Biochemist: The target is a DUF402 domain-containing protein from Saccharopolyspora, and the binder is a nanobody.

Target sequence: MEIVDIIGSQCRQPSGAVSRLDLCRVQSWGLAMERPSPEAPEQETEVIWLLPDLGLRLLRHRPRRRHSRPGPTVFTAARIESDAHSWTATDLLLGLEIGDDGPARIARAEQFAAAVESGALLQREADFALQTIHRTLGEITAHRDVRQWLAHRGIFDPW

Starting nanobody: QVQLVESGGGSVQAGGSLRLSCAASGYTLSDYAMAWFRQAPGKGDERVAVISSREGFINYADSVKGRFTISQDNAKNTVYLQMNSLKPEDTALYYCASWSEDNVFWDIDNWGQGTQVTVSS

The predicted pose of the binder on its target:
């Protein structure tokens, strides 16, 4: 479970690691966050959006240098809960990776299947994740690209 | 070919004002969101102000809010940054950037070369 402290602008990852957020803003559509990439903090920013109405956590790597290309958009099915002080996102494993020009790919299907088999994911959680990713893929496919789909839903953060 | 050209930089004493211009060519500004960035010596890039015509949206960094004003003249294909009450910490290379209005991720398509602003005590 990932825990975001809105007032402290901090995020506790499932590993227990705490990272300071460069941006943490509650929006009408969810929560927008940015932090230095753990693996390449001087080269990339992690852009993380929690989308509770869609049941999705969005992750994207934005380059810090001009002329570098952004990374793919990764959606993960998530159970997202919030109150005035904190947001939580429970990772349901199943995801969808989308590049600018390439086809969409299902992410972490093996891990998802193993978690269902072992009982680490409850049947209701697995059903929610499958329905969420299926709906998400269908909606993105109905639009020109992931950016057009998000813009159509009013999901953006110019900052 | 899309080009962004900044002008209006220079030296000014603290408390002074400057107006930066970013002229766009090769596309219609109303189809794009525009932003001003600055790079101070020894620091990373800072997003200073953004304007999006389609979303009707303007936003500022906290460090400049109330002192800087971004505006757009679509007839001239130009974005402005009016900088008032300048402080020495506003000293930086200022450059503009643009991206398609449907780019919700702010994936910058075009960059200007920049114009230097120097604020002395």
């Amino acid at each position: 479970m990932e825990i975001v402290d809105i007032i402290g602008s901090q995020c506790r990852q499932p590993s227990g690691a705490v990272s300071r957020l460069d941006l943490c803003r509650v929006q009408s559509w969810g929560l927008a966050m940015e932090r230095p990439s753990p693996e390449a903090p001087e080269q990339e920013t992690e852009v993380i959006w929690l989308l509770p109405d869609l049941g999705l956590r969005l992750l994207r790597h934005r380059p810090r240098r001009r002329h570098s290309r952004p990374g793919p958009t990764v959606f993960t099915a998530a159970r997202i809960e919030s109150d005035a002080h904190s947001w939580t996102a429970t990772d349901l494993l199943l995801g969808l990776e989308i590049g600018d020009d390439g086809p969409a790919r299902i992410a972490r299907a093996e891990q998802f299947a193993a978690a269902v088999e072992s009982g680490a994911l409850l049947q209701r959680e697995a059903d929610f994740a499958l329905q969420t990713i299926h709906r998400t893929l269908g909606e993105i496919t109905a639009h020109r690209d992931v950016r057009q789909w998000l813009a159509h839903r009013g999901i953006f953060d110019p900052w | 070919q899309v080009q962004l050209v900044e002008s209006g930089g220079g030296s000014v004493q603290a408390g002074g004002s400057l107006r930066l211009s970013c002229a766009a060519s090769g596309y219609t500004l109303s189809d794009y969101a525009m932003a001003w960035f600055r790079q101070a010596p020894g620091k990373g890039d800072e997003r200073v102000a953004v304007i999006s015509s389609r979303e009707g949206f303007i936003n500022y960094a906290d460090s400049v809010k109330g002192r800087f004003t971004i505006s757009q003249d679509n007839a001239k294909n130009t974005v402005y940054l009016q900088m008032n009450s300048l402080k020495p910490e506003d000293t930086a290379l200022y450059y503009c950037a643009s991206w398609s209005e449907d780019n919700v991720f702010w994936d910058i398509d075009n960059w200007g070369q920049g114009t230097q602003v120097t604020v002395s005590s």

Where is the site?

Structural biologist: It spans target strands carrying Trp49 and Arg60, a helix carrying Arg147, and the tail ending at Trp159. All structures and outcomes here are computed predictions, not measurements. Numbering runs sequentially along each chain, and the reference is the best design so far.

Biochemist: The first candidate has F57I, N103W and F105S. Binder Phe57 touches target Pro158, binder Asn103 meets target Arg147, and binder Phe105 nestles among target Trp49, Leu58, Arg60, Arg147 and Leu150. Is predicted binding diminished?

Structural biologist: Yes, diminished, with no reliable pose. Serine may leave that pocket empty, though any of these mutations could contribute.

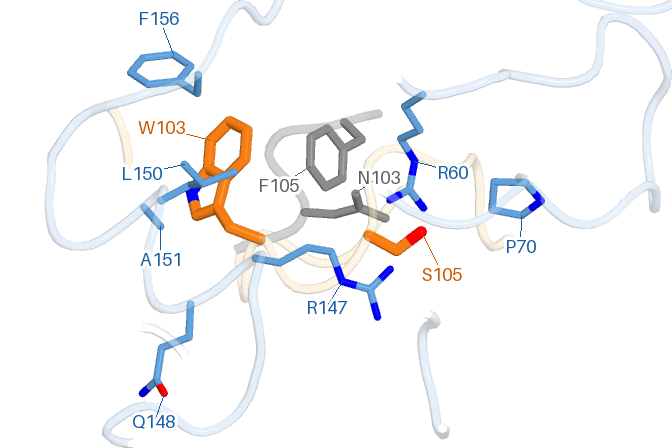
F105S and N103W overlaid on the reference pose, with old side chains gray, new ones orange, and target residues including Arg60 and Arg147 blue. The close-ups each come from a single predicted structure, whose polar contacts are dashed; only those that persist from model to model count as bonds in the text.

Biochemist: Take E55L, V104Y and F105W. Glu55 in CDR2 touches target Phe156; Val104, beside Phe105 in CDR3, contacts target Trp49, Leu150, Ala151, Ile155 and Phe156. Is this expected to bind worse?

Structural biologist: Yes, worse. Its placement is uncertain, but the larger rings may crowd the site.

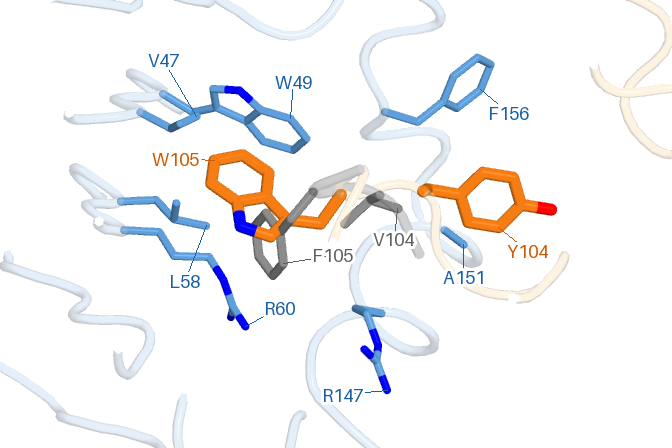
F105W and V104Y with target Trp49, Leu58 and Phe156.

Biochemist: F105L and W106F change the pocket residue and binder Trp106, which lies along the target's tail and hydrogen-bonds to its Asp157 backbone. Is this a worse predicted binder than the reference?

Structural biologist: Yes, it is. No dependable pose emerges; perhaps these smaller hydrophobic side chains fit less snugly.

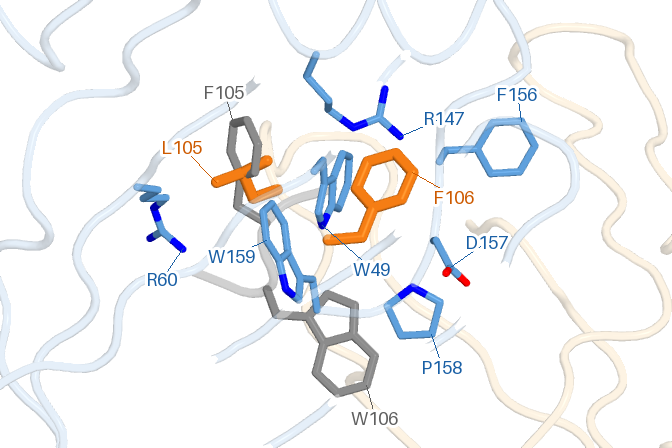
F105L and W106F with target Trp49, Asp157 and Trp159.

Biochemist: Binder Asp102 grazes target Arg144 and Arg147, while binder Asp107 forms salt bridges with target Arg60 and Arg147. Are D102Y, F105Y and D107N tolerated without loss of predicted affinity?

Structural biologist: No, predicted affinity is lost. The contacts are unclear, but neutral asparagine would forfeit the charge pairing.

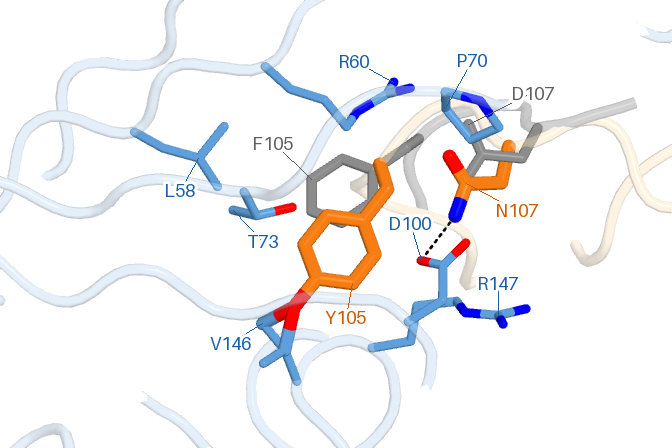
F105Y and D107N with target Leu58, Arg60 and Arg147.

Biochemist: F57W and D107L alter the contacts with target Pro158 and that arginine pair. Is computed binding diminished?

Structural biologist: Yes, diminished. The pose is unsettled, and leucine probably suits the positive patch poorly.

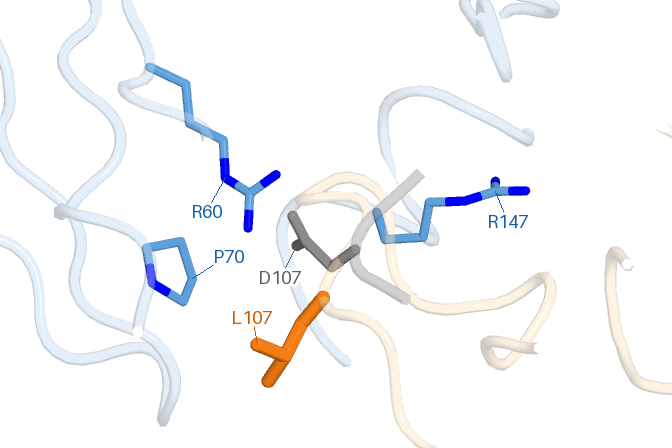
D107L with target Arg60, Pro70 and Arg147.

Biochemist: N103E and V104R replace two residues resting on the target's helix. Should we expect worse binding?

Structural biologist: Yes, worse. Without a trustworthy pose, I can only suspect that arginine is too long and charged for valine's hydrophobic seat.

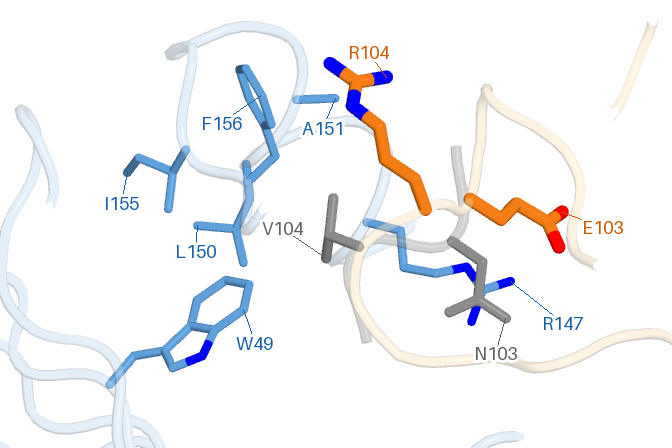
V104R and N103E with target Arg147, Leu150 and Phe156.

Biochemist: F57Y, N103L and V104T change those same helix contacts and the ring against target Pro158. Is this modelled as a worse binder than the reference?

Structural biologist: Yes, and its position is doubtful. Threonine matches valine's size, but burying its hydroxyl may be costly.

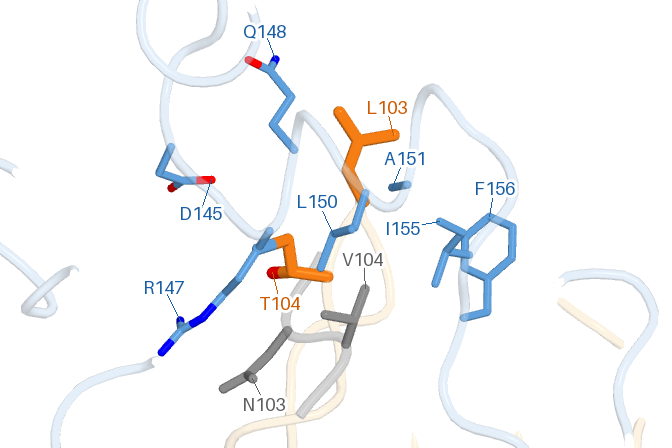
V104T and N103L with target Arg147, Ala151 and Ile155.

Biochemist: F57Y and F105M replace the phenylalanines at target Pro158 and in the pocket. Are they predicted to be tolerated?

Structural biologist: No, computed affinity falls. The geometry is unresolved; flexible methionine may substitute poorly for a flat ring.

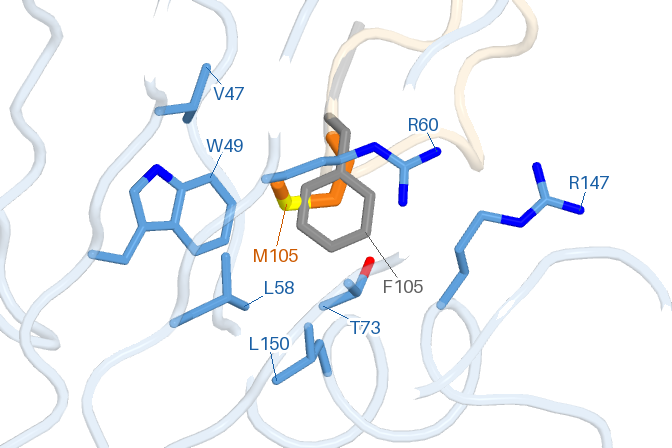
F105M with target Trp49, Leu58 and Leu150.

Biochemist: W106I and D107L swap the residues holding the target's tail and arginine pair. Is modelled binding diminished?

Structural biologist: Yes, diminished, with no clear docking. Losing both the broad ring and the negative charge is a plausible cause.

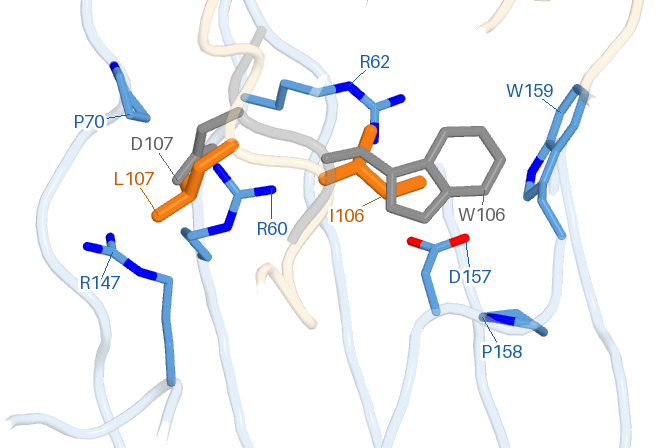
W106I and D107L with target Arg60, Arg147 and Trp159.

Biochemist: Binder Asn59 leans on target Trp159 and hydrogen-bonds to its backbone. Is N59W, with D107F at the salt bridges, expected to bind worse?

Structural biologist: Yes, worse. I cannot assign new contacts, but both mutations may sacrifice polar interactions for bulk.

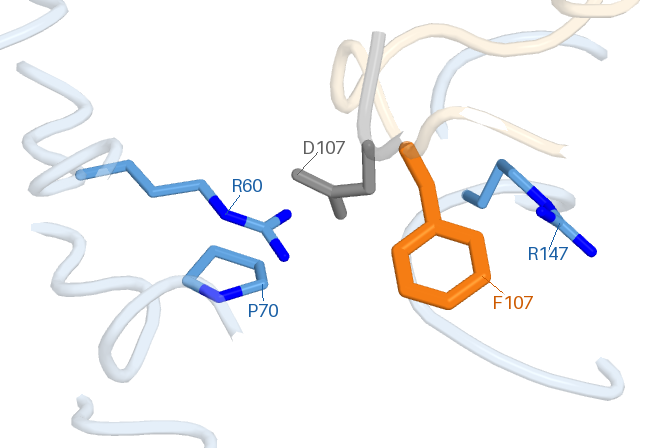
D107F with target Arg60, Pro70 and Arg147.

Biochemist: N103Q and D107W both replace neighbours of target Arg147. Is the predicted binder worse than the reference?

Structural biologist: Yes, worse, and it cannot be placed reliably. The missing carboxylate is again a suspect.

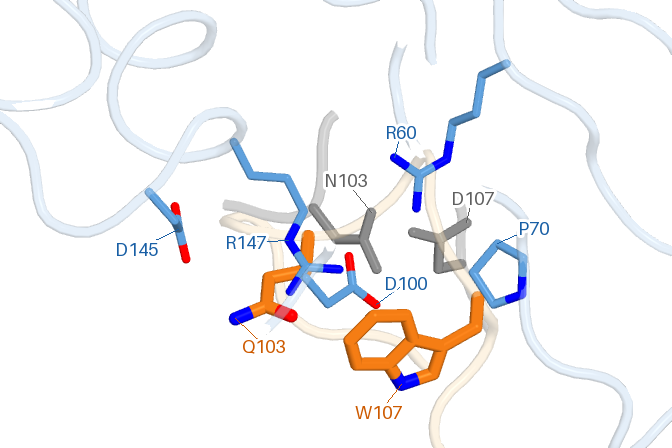
D107W and N103Q overlaid on the reference pose, with target Arg60 and Arg147.

Biochemist: E55Y and N103D change the residues touching target Phe156 and Arg147. Are they tolerated in the prediction?

Structural biologist: No, expected affinity drops, and there is no firm pose to explain why. The starting design remains the reference.

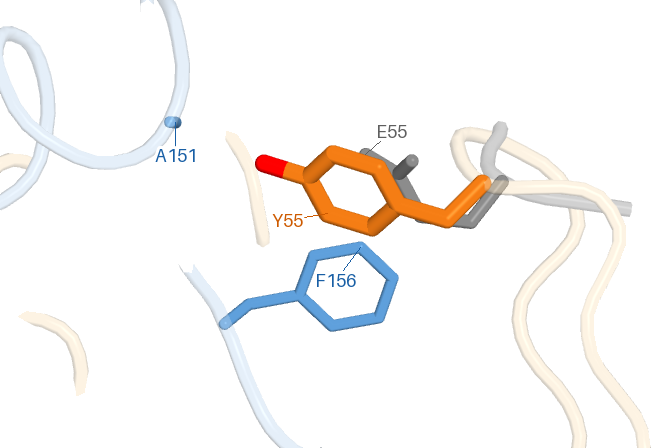
E55Y overlaid on the reference pose, with target Ala151 and Phe156.

Biochemist: Consider L29I, E55R and D102G. Leu29 in CDR1 has no consistent contact, Glu55 meets target Phe156, and Asp102 only brushes the target. Is predicted binding diminished?

Structural biologist: No, it is greatly enhanced, and this becomes the reference. Ile29 still lacks a regular partner, Arg55 keeps target Phe156, and Gly102 skims target Arg147 and Ala151. The backbones of framework Gly44 and Asp45 gain hydrogen bonds to target Glu42 and Arg64, respectively. Binder Trp106 loses its hydrogen bond, and Asp107 leaves target Pro70. Glycine may let CDR3 settle differently, but no mutation can be credited alone.

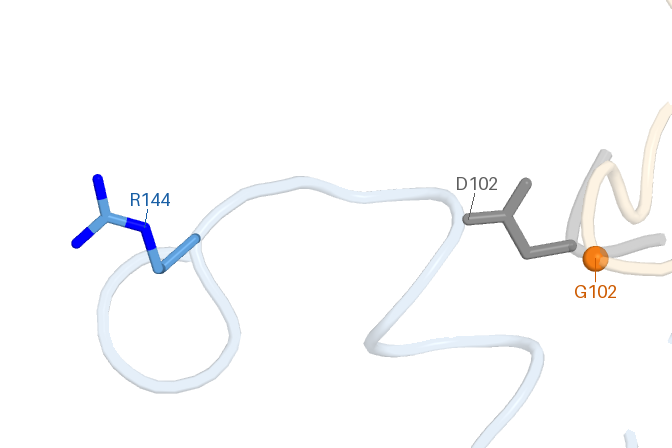
D102G with target Arg144.

Biochemist: Now V50I, V104F and F105H. Binder Val50 touches target Trp159, Val104 now also shares a backbone hydrogen bond with target Asp157, and Phe105 fills its pocket. Do you expect worse binding?

Structural biologist: Yes, far worse. Ile50 keeps its contact, but Phe104 merely grazes target Asp157. His105 touches target Val47 and Trp49 and hydrogen-bonds to Asp157, abandoning most of the pocket, while binder Trp106 shifts from the tail to target Arg60. The loop's hydrophobic tip seems to be unseated.

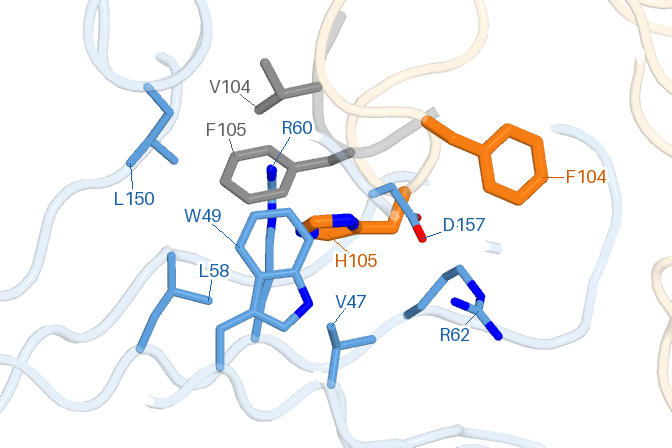
F105H and V104F with target Val47, Trp49 and Asp157.

Biochemist: V104Y, F105W and W106F change that whole tip, which spans the target's helix, pocket and tail. Is this a worse predicted binder than the reference?

Structural biologist: Yes, by a large margin. Tyr104 rests on target Arg147, and both other rings on target Val47. The original packing is gone, suggesting that shape matters more than aromatic character alone.

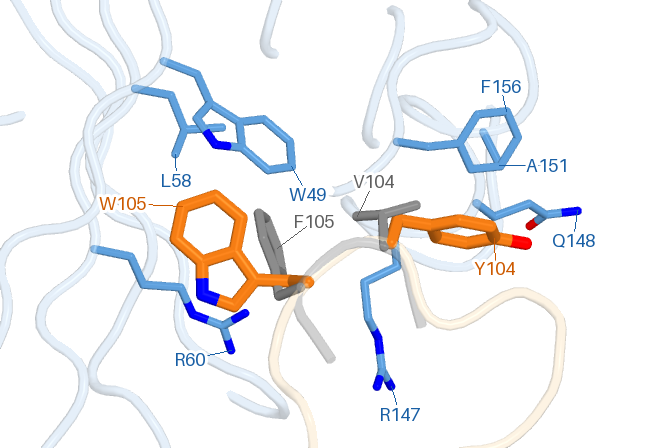
V104Y and F105W with target Trp49, Arg147 and Phe156.

Biochemist: In the current reference, neither Phe57 nor CDR3's Asp109 contacts the target consistently. Are F57Y and D109E tolerated without loss of affinity?

Structural biologist: Yes, and predicted affinity even improves, so both carry forward. Tyr57 lies against target Trp159 and hydrogen-bonds to the target backbone at Pro158 and Trp159, while Glu109 finds no lasting partner. Binder Asn103 gains a hydrogen bond to target Arg147, and Asp107 regains target Pro70. The hydroxyl is the likelier cause; in earlier F57Y candidates, the accompanying mutations or different reference may have masked its benefit.

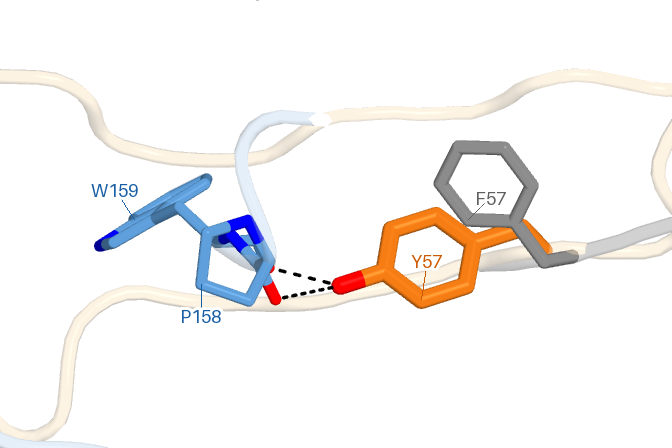
F57Y with target Pro158 and Trp159.

Biochemist: R55L and Y57F replace the arginine, now only brushing target Phe156, and the tyrosine bonded to the tail. Is computed binding diminished?

Structural biologist: Yes, greatly. Leu55 has no stable contact, and Phe57 touches target Pro158 without hydrogen bonds. Binder Trp106 regains that proline and its bond to target Asp157. However, binder Arg47 and Val104 lose their salt bridge and backbone bond to that aspartate, and Val104 leaves target Ile155. This fits a role for the hydroxyl, though R55L may contribute.

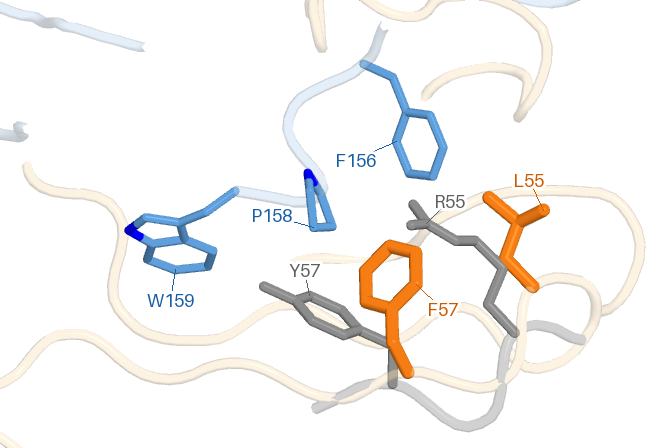
Y57F and R55L with target Phe156, Pro158 and Trp159.

Biochemist: Which design is best overall?

Structural biologist: The one carrying L29I, E55R, F57Y, D102G and D109E. It has a confidently modelled interface and is predicted to bind far better than the start.

Its sequence: QVQLVESGGGSVQAGGSLRLSCAASGYTISDYAMAWFRQAPGKGDERVAVISSRRGYINYADSVKGRFTISQDNAKNTVYLQMNSLKPEDTALYYCASWSEGNVFWDIENWGQGTQVTVSS

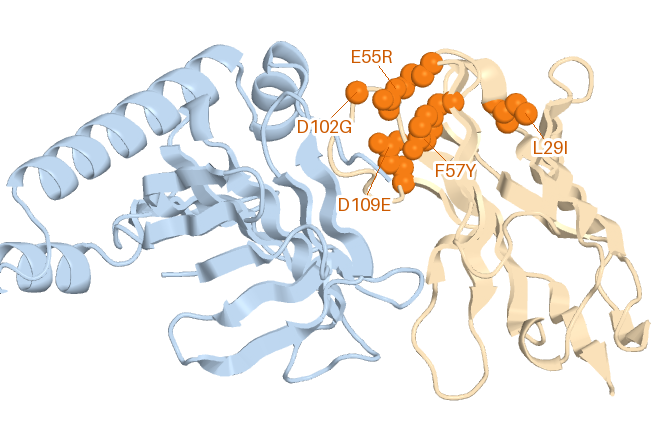
The final complex, with the target pale blue, the binder pale orange, and side chains that differ from the start as orange spheres.

Biochemist: What does this target want from a binder?

Structural biologist: The predictions favor a closely fitted hydrophobic CDR3 tip: compact Val104 against the target's helix, Phe105 in the pocket beside target Trp49, and Trp106 along the tail. Around it, they favor negative Asp107 between target Arg60 and Arg147, and hydrogen-bonding Tyr57 and Asn59 at the tail's backbone. The framework contributes too, with Arg47 pairing with target Glu34 and Asp157, and Trp111 lying against target Arg66.

Gly102 and Arg55 are worth keeping, although mutations always come in groups here, so individual roles remain inferences. The predictions argue against bulk or polarity at binder position 104, replacing the rings at 105 and 106, and removing the charge at 107.